The surface we are looking at has a strand with an accessible backbone edge and, beside it, a helical patch of hydrophobic side chains bordered by arginines. It belongs to an antibiotic biosynthesis monooxygenase family protein from Brevundimonas, and a helical minibinder of 94 residues covers it.

Here is the target: MGRQVGSRRLGGYILNEGKLSIRLRRSLFRLRAERAAMYGLITRLTAASGRRNELALMLLDPAANRRGCHHYVVALGTDGPDSLWVTEIWISEEAHRAWVAEIRDSEVLKPALALIATWGDTIITRPLAGIGL

And here is the starting binder: NRTLFRNLRLARREYRKVRRLGARVEYHDIDELYFQIQVFKNSLEEAKEADKRSGPGDPGYVSERDVRRMERLLRMFQRLHRRAERLRAARAAQ

The two are predicted to dock like this:
Amino acid sequence: MGRQVGSRRLGGYILNEGKLSIRLRRSLFRLRAERAAMYGLITRLTAASGRRNELALMLLDPAANRRGCHHYVVALGTDGPDSLWVTEIWISEEAHRAWVAEIRDSEVLKPALALIATWGDTIITRPLAGIGL
Amino acid sequence: NRTLFRNLRLARREYRKVRRLGARVEYHDIDELYFQIQVFKNSLEEAKEADKRSGPGDPGYVSERDVRRMERLLRMFQRLHRRAERLRAARAAQ
Repeated sequence: MGRQVGSRRLGGYILNEGKLSIRLRRSLFRLRAERAAMYGLITRLTAASGRRNELALMLLDPAANRRGCHHYVVALGTDGPDSLWVTEIWISEEAHRAWVAEIRDSEVLKPALALIATWGDTIITRPLAGIGL
Repeated sequence: NRTLFRNLRLARREYRKVRRLGARVEYHDIDELYFQIQVFKNSLEEAKEADKRSGPGDPGYVSERDVRRMERLLRMFQRLHRRAERLRAARAAQ
């Protein structure tokens, strides 16, 4: 017989279940941090004048084949008509590095690079968790 | 050409950062330098193409002397990028 889930009513164990739930959540965060730190990037791009939507579509081309990317969002910036923000979460820095190496030797994103007027700073993050991911 | 000079400034800034880091360079520094170089290179090629249809005194014209200077800088940035890749790979092999 495995676990005794049915012998504990969730509402009747608010204090103990709260502490257990906190321990479980802490354990899940620790396991992510210990095994493989996720790798986040936030980049502002300025598209060539009037070509922001075209650039966004090229960045989202499935042929880019972003193996190991959890989250890739291209957002229209509100700070200018050609502004784009790209938010990425990868399973690891190594996965992102491998993808960059592959794409550098590929023609898939070369047209997108040609539409980037300015590459803004990239902010590197270490994502811990997200809701909706 | 404001875009070209901005992109040169951004690539040079990243170049100086990577040079300063030396053996402590991380992959994200190398990647940022790579992409800044490509965007600068593309804007230089666009400026050279546009110069064919303009002349000195036109807004955004880039002189041949400035183009040659920027091409030398581009090669310098590319050499540092390759060196940074080798330094990081050597550290990872330890």

Every structure and binding effect here comes from computation, not measurement. Each round mutates the best design so far, which I call the incumbent.

We begin with glutamine in place of Arg13 and alanine in place of Glu32, which, the model says, likely diminish binding greatly. Arg13, on the binder's first helix, makes a salt bridge with target Asp121. Glu32, on the second, sits near that same negative charge and hydrogen-bonds to target Thr122. The variant cannot be placed reliably, perhaps because it gives up both polar links.

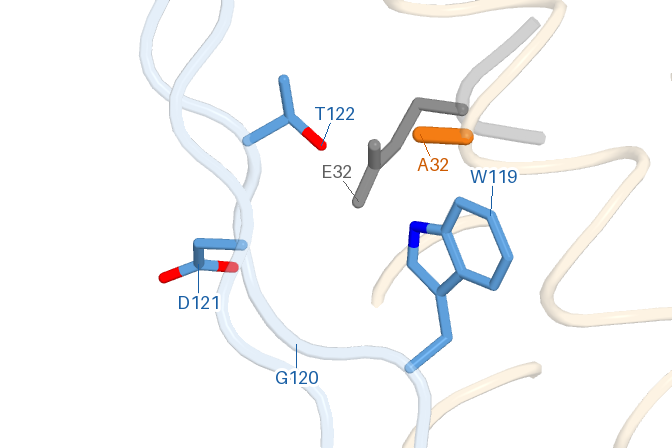
Alanine (orange) in place of Glu32 (gray), with target Asp121 and Thr122 (blue). The close-ups each come from a single predicted structure, whose polar contacts are dashed; only those that persist from model to model count as bonds in the text.

Carrying tryptophan in place of His28 and aspartate in place of Glu32, the binder is predicted to interact far more weakly than the incumbent. His28 rests against target Ile124. The larger ring may not fit, or the shorter acid may miss target Thr122, but no dependable structure tells us which.

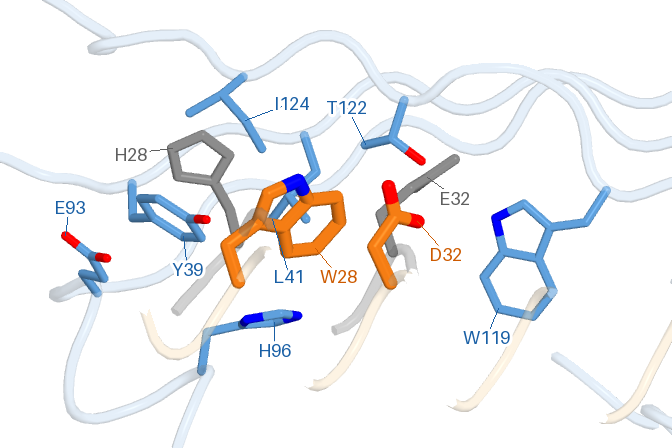
Tryptophan and aspartate at binder positions 28 and 32, near target Thr122 and Ile124.

By the model's reckoning, aspartate in place of His28 with asparagine in place of Glu32 makes a weaker binder. Its placement is again uncertain. A charge beside the target's nonpolar Ile124 could be costly, as could another shortening at binder position 32.

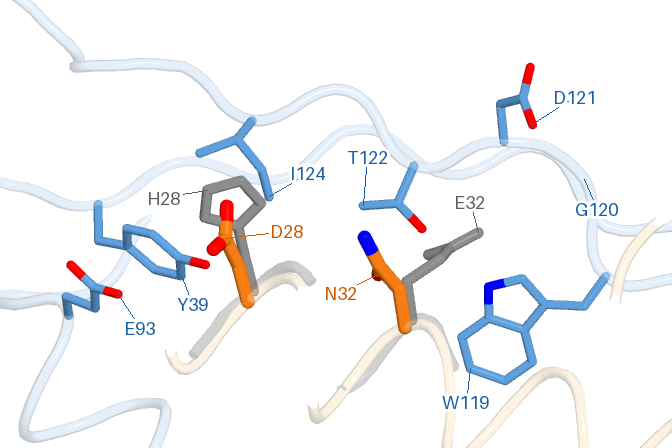
Aspartate and asparagine at binder positions 28 and 32, near target Thr122 and Ile124.

Now take tryptophan in place of Tyr34 and alanine in place of Met70: predicted affinity improves greatly, and this becomes the incumbent. Tyr34, on the second helix, lies against target Arg104, while the broader tryptophan also reaches target Leu113. Elsewhere, binder Arg6, Phe35 and Gln38 gain contacts with target Thr118, Ile103 and Leu113, respectively. Position 70, on the third helix, has no consistent contact either way, so I suspect the tryptophan, though neither mutation is tested alone.

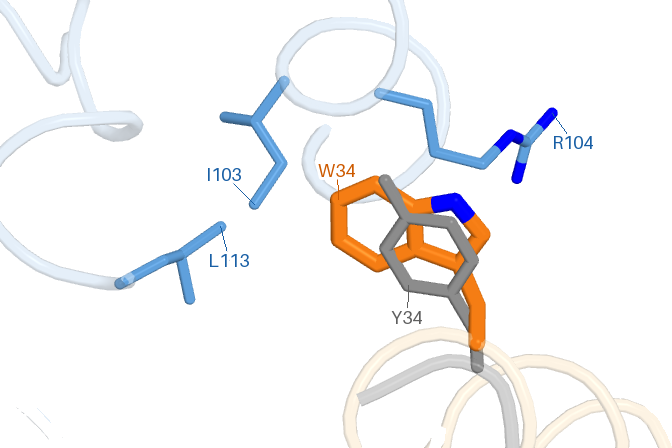
Tryptophan in place of Tyr34, with target Ile103, Arg104 and Leu113.

Histidines in place of Arg6 and Asn42 are classed by the model as strongly affinity-reducing. Arg6 hydrogen-bonds to target Thr118, and Asn42 to the backbone of target Leu113. Histidine may reproduce neither arginine's reach nor the amide's geometry, though the model settles on no clear complex.

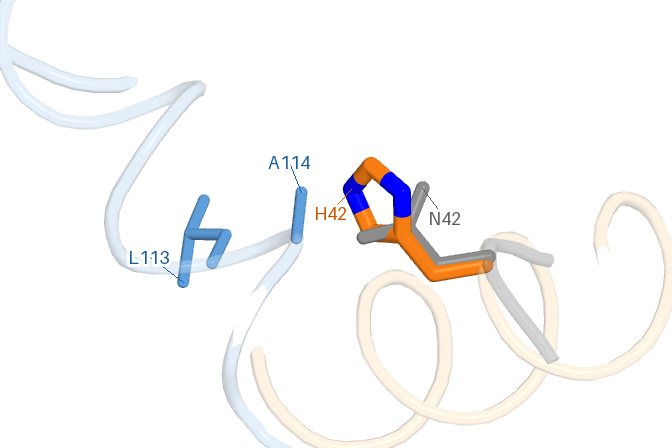
Histidine in place of Asn42, overlaid on the earlier pose beside target Leu113 and Ala114.

From what the model says, arginine in place of Tyr27 with leucine in place of Phe35 likely diminishes binding sharply. Tyr27 leans on target Arg97, and Phe35 nestles among target Val100, Ile103, Leu113 and Trp119. Without a trustworthy pose, we can only infer that the arginines repel or that leucine underfills the patch.

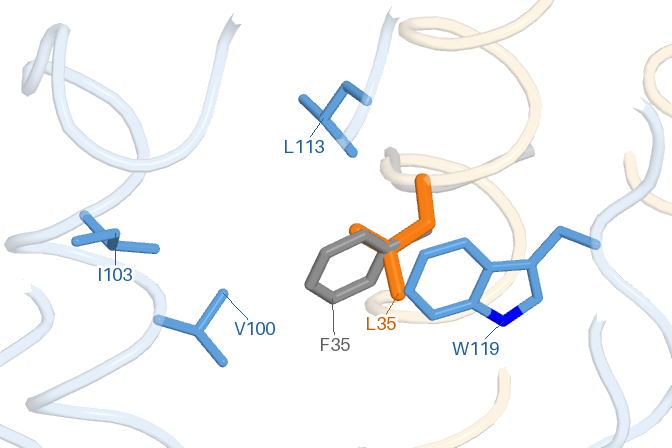
Leucine in place of Phe35, among target Val100, Ile103, Leu113 and Trp119.

With alanine in place of Asn7 and glutamine in place of Glu85, the modelled interaction is far weaker than the incumbent's. Asn7 hydrogen-bonds to the backbone of target Ala117, and Glu85, on the third helix, pairs with target Arg104. The new arrangement is unresolved, but alanine's side chain cannot hydrogen-bond and glutamine cannot form a salt bridge.

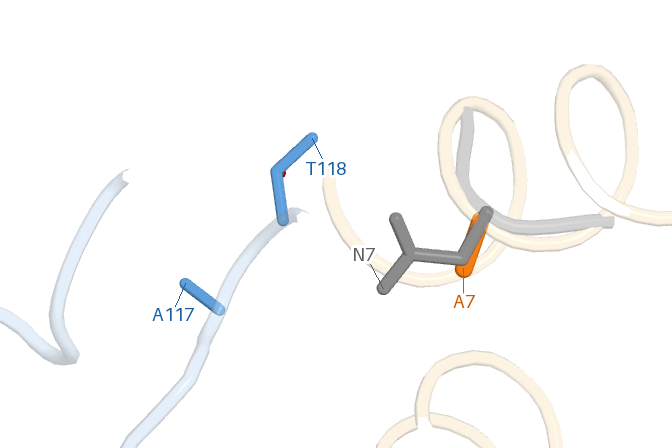
Alanine in place of Asn7, overlaid on the earlier pose beside target Ala117 and Thr118.

Phenylalanine in place of Asn7 with lysine in place of Arg13 gives, by the model's reckoning, a much weaker binder. Lysine keeps the charge that suits target Asp121, albeit with less reach, whereas phenylalanine has no polar group for target Ala117. With the docking uncertain, either could be responsible.

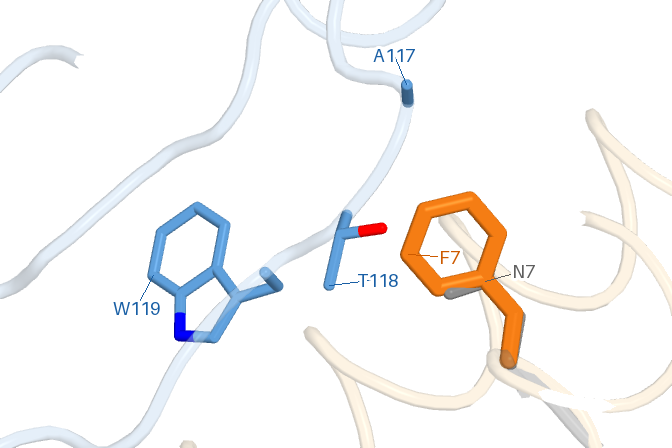
Phenylalanine in place of Asn7, overlaid on the earlier pose beside target Ala117 and Trp119.

As for tyrosine in place of Asn7 and leucine in place of Glu46, predicted affinity falls steeply. Glu46 only grazes target Ala114, so losing asparagine's backbone bond seems the likelier cause, although no reliable structure confirms it.

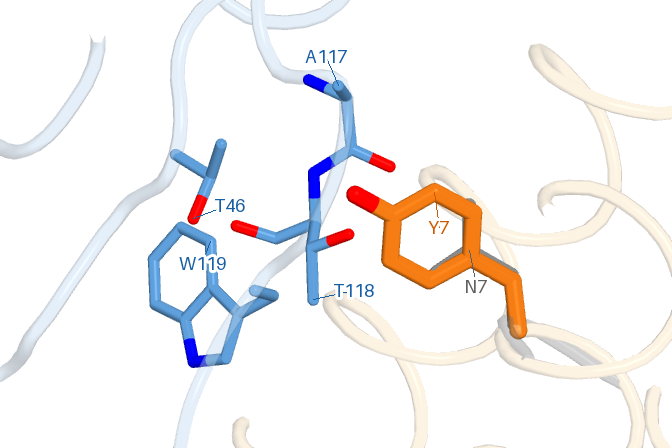
Tyrosine in place of Asn7, overlaid on the earlier pose beside target Ala117 and Thr118.

Glutamine in place of Glu32 is predicted to be affinity-enhancing, and we carry it forward. It keeps glutamate's hydrogen bonds to target Trp119 and Thr122 and adds one to the backbone of target Gly120, although binder Phe35 loses touch with target Val100. The amide plausibly helps by preserving length, supplying a hydrogen-bond donor and removing a negative charge near target Asp121.

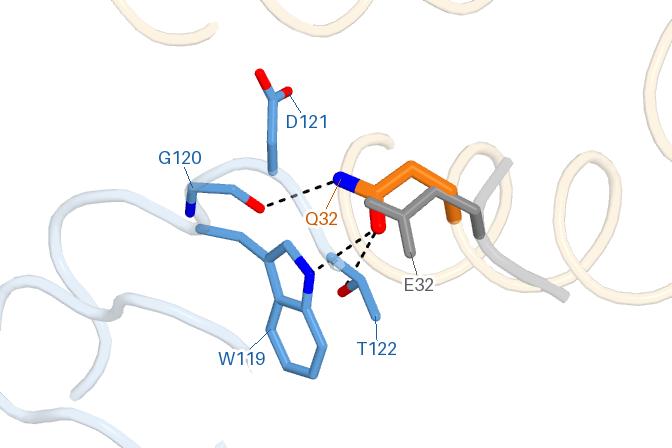
Glutamine in place of Glu32, along target Trp119 through Thr122.

Tryptophan in place of Tyr27 and glutamate in place of Asp31, the model says, likely enhance binding, and both join the incumbent. These second-helix positions keep their partners, target Arg97 and Val100 respectively, and binder Phe35 regains target Val100. A wider ring against arginine and a longer chain against valine may simply fit more closely.

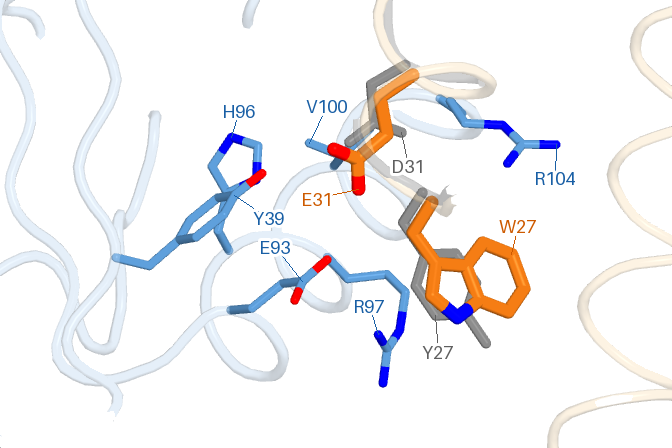
Tryptophan and glutamate at binder positions 27 and 31, near target Arg97 and Val100.

Carrying aspartate in place of Glu31 and glutamine in place of Glu46, the binder forms a weaker predicted interaction. Aspartate still meets target Val100, and glutamine turns a glancing contact with target Ala114 into a backbone hydrogen bond. That bond apparently cannot make up for the shorter acid.

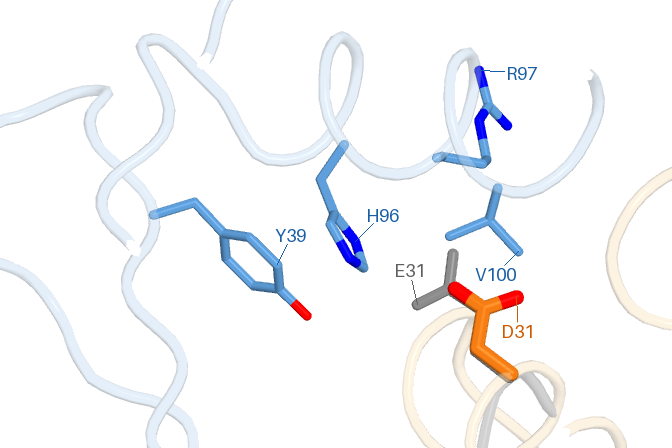
Aspartate in place of Glu31, with target His96, Arg97 and Val100.

The variant with isoleucine in place of Thr3 and aspartate in place of Glu31 is computed to be a weaker binder. Isoleucine settles against target Ala117, which threonine only brushes in the incumbent, and aspartate stays on target Val100. Again, an added contact does not guarantee a better design.

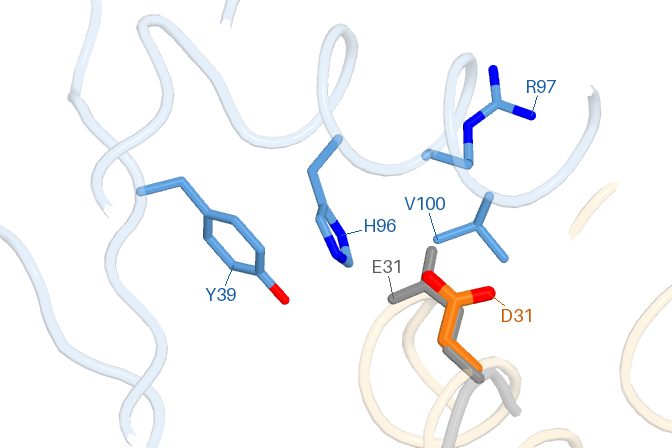
Aspartate in place of Glu31, beside target Tyr39 and Val100.

Consider aspartate in place of Glu31 alone: predicted affinity drops greatly. Both acids touch target Val100, so the contacts do not explain the gap. Still, this isolates the value of glutamate's extra methylene, and suggests that the companion mutations in the previous two rounds soften the loss.

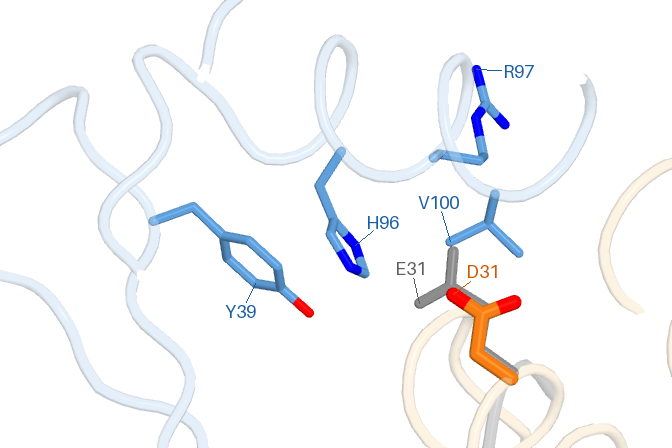
Aspartate in place of Glu31, near target Arg97 and Val100.

Lysine in place of Glu31 comes out of the model as strongly affinity-reducing. It touches target His96 as well as Val100, but binder Arg6 loses target Thr118, binder Phe35 loses target Ile103, and binder Glu14 approaches the like-charged target Asp121. A positive charge near target Arg97 may unsettle the wider interface.

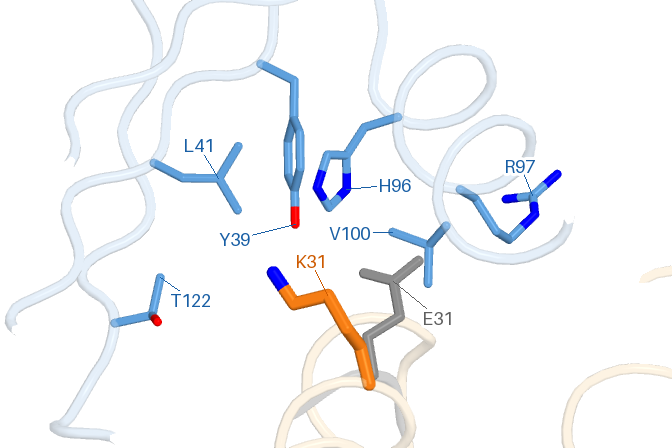
Lysine in place of Glu31, with target His96, Arg97 and Val100.

From what the model says, aspartate in place of Glu31 with phenylalanine in place of Glu46 likely diminishes binding. Aspartate keeps target Val100, but phenylalanine trades a faint contact with target Ala114 for no lasting partner. Binder Arg6 and Phe35 also lose target Thr118 and Val100, respectively, which may contribute.

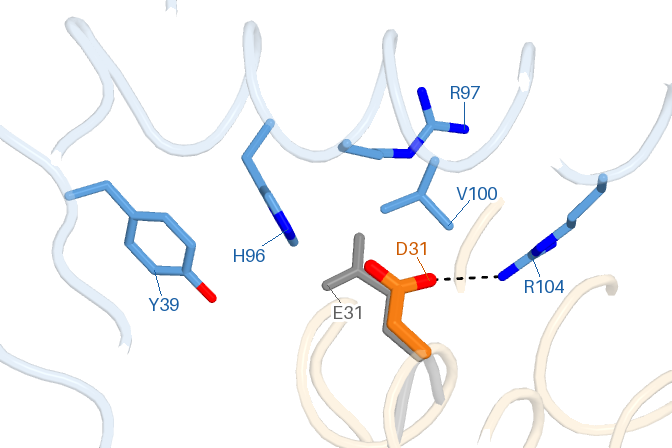
Aspartate in place of Glu31, with target Val100 and Arg104.

With isoleucine in place of Asn7 and phenylalanine in place of Gln36, the predicted interaction is far weaker than the incumbent's. The original amides hydrogen-bond to the backbone of target Ala117 and Trp119, respectively, and Gln36 also lies against that tryptophan. No convincing pose emerges, plausibly because nonpolar side chains leave the strand edge unsatisfied.

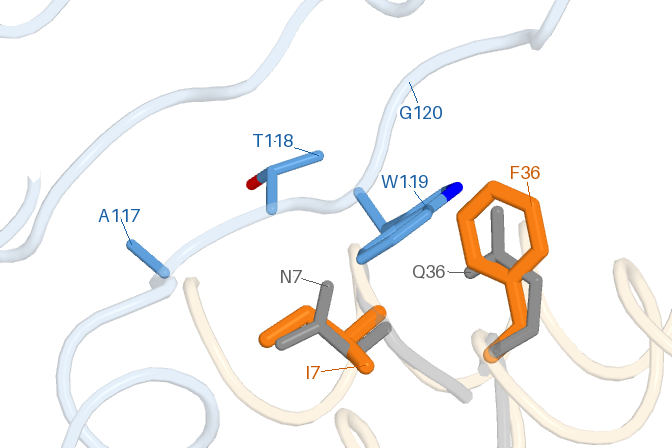
Isoleucine and phenylalanine at binder positions 7 and 36, overlaid on the earlier pose beside target Ala117 and Trp119.

The best design overall carries Trp27, Glu31, Gln32, Trp34 and Ala70. Its interface is modelled with confidence, and it is predicted to bind far better than the starting binder.

Here is its sequence: NRTLFRNLRLARREYRKVRRLGARVEWHDIEQLWFQIQVFKNSLEEAKEADKRSGPGDPGYVSERDVRRAERLLRMFQRLHRRAERLRAARAAQ

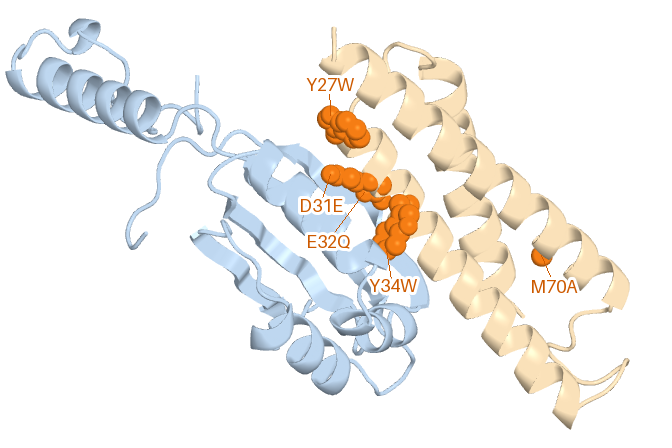
The final complex, with the target pale blue, the binder pale orange and the changed side chains as orange spheres.

So what does this target want? On its helical patch, the predictions favor large aromatics from the binder's second helix: Trp27 on target Arg97, Trp34 across target Arg104 and Leu113, and Phe35 in the hydrophobic center. Against target Val100, they favor glutamate at binder position 31 over aspartate or lysine.

Along the target's backbone they favor amides, namely binder Asn7, Gln32, Gln36 and Asn42, with Gln32 the one tested alone. Around these, they favor keeping binder Arg6 on target Thr118, His28 on target Ile124, and the salt bridges from Arg13 and Glu85 to target Asp121 and Arg104, though that evidence comes from paired mutations. They argue against shortening binder positions 31 and 32, putting positive charge near target Arg97, and trading backbone hydrogen bonds for hydrophobic bulk.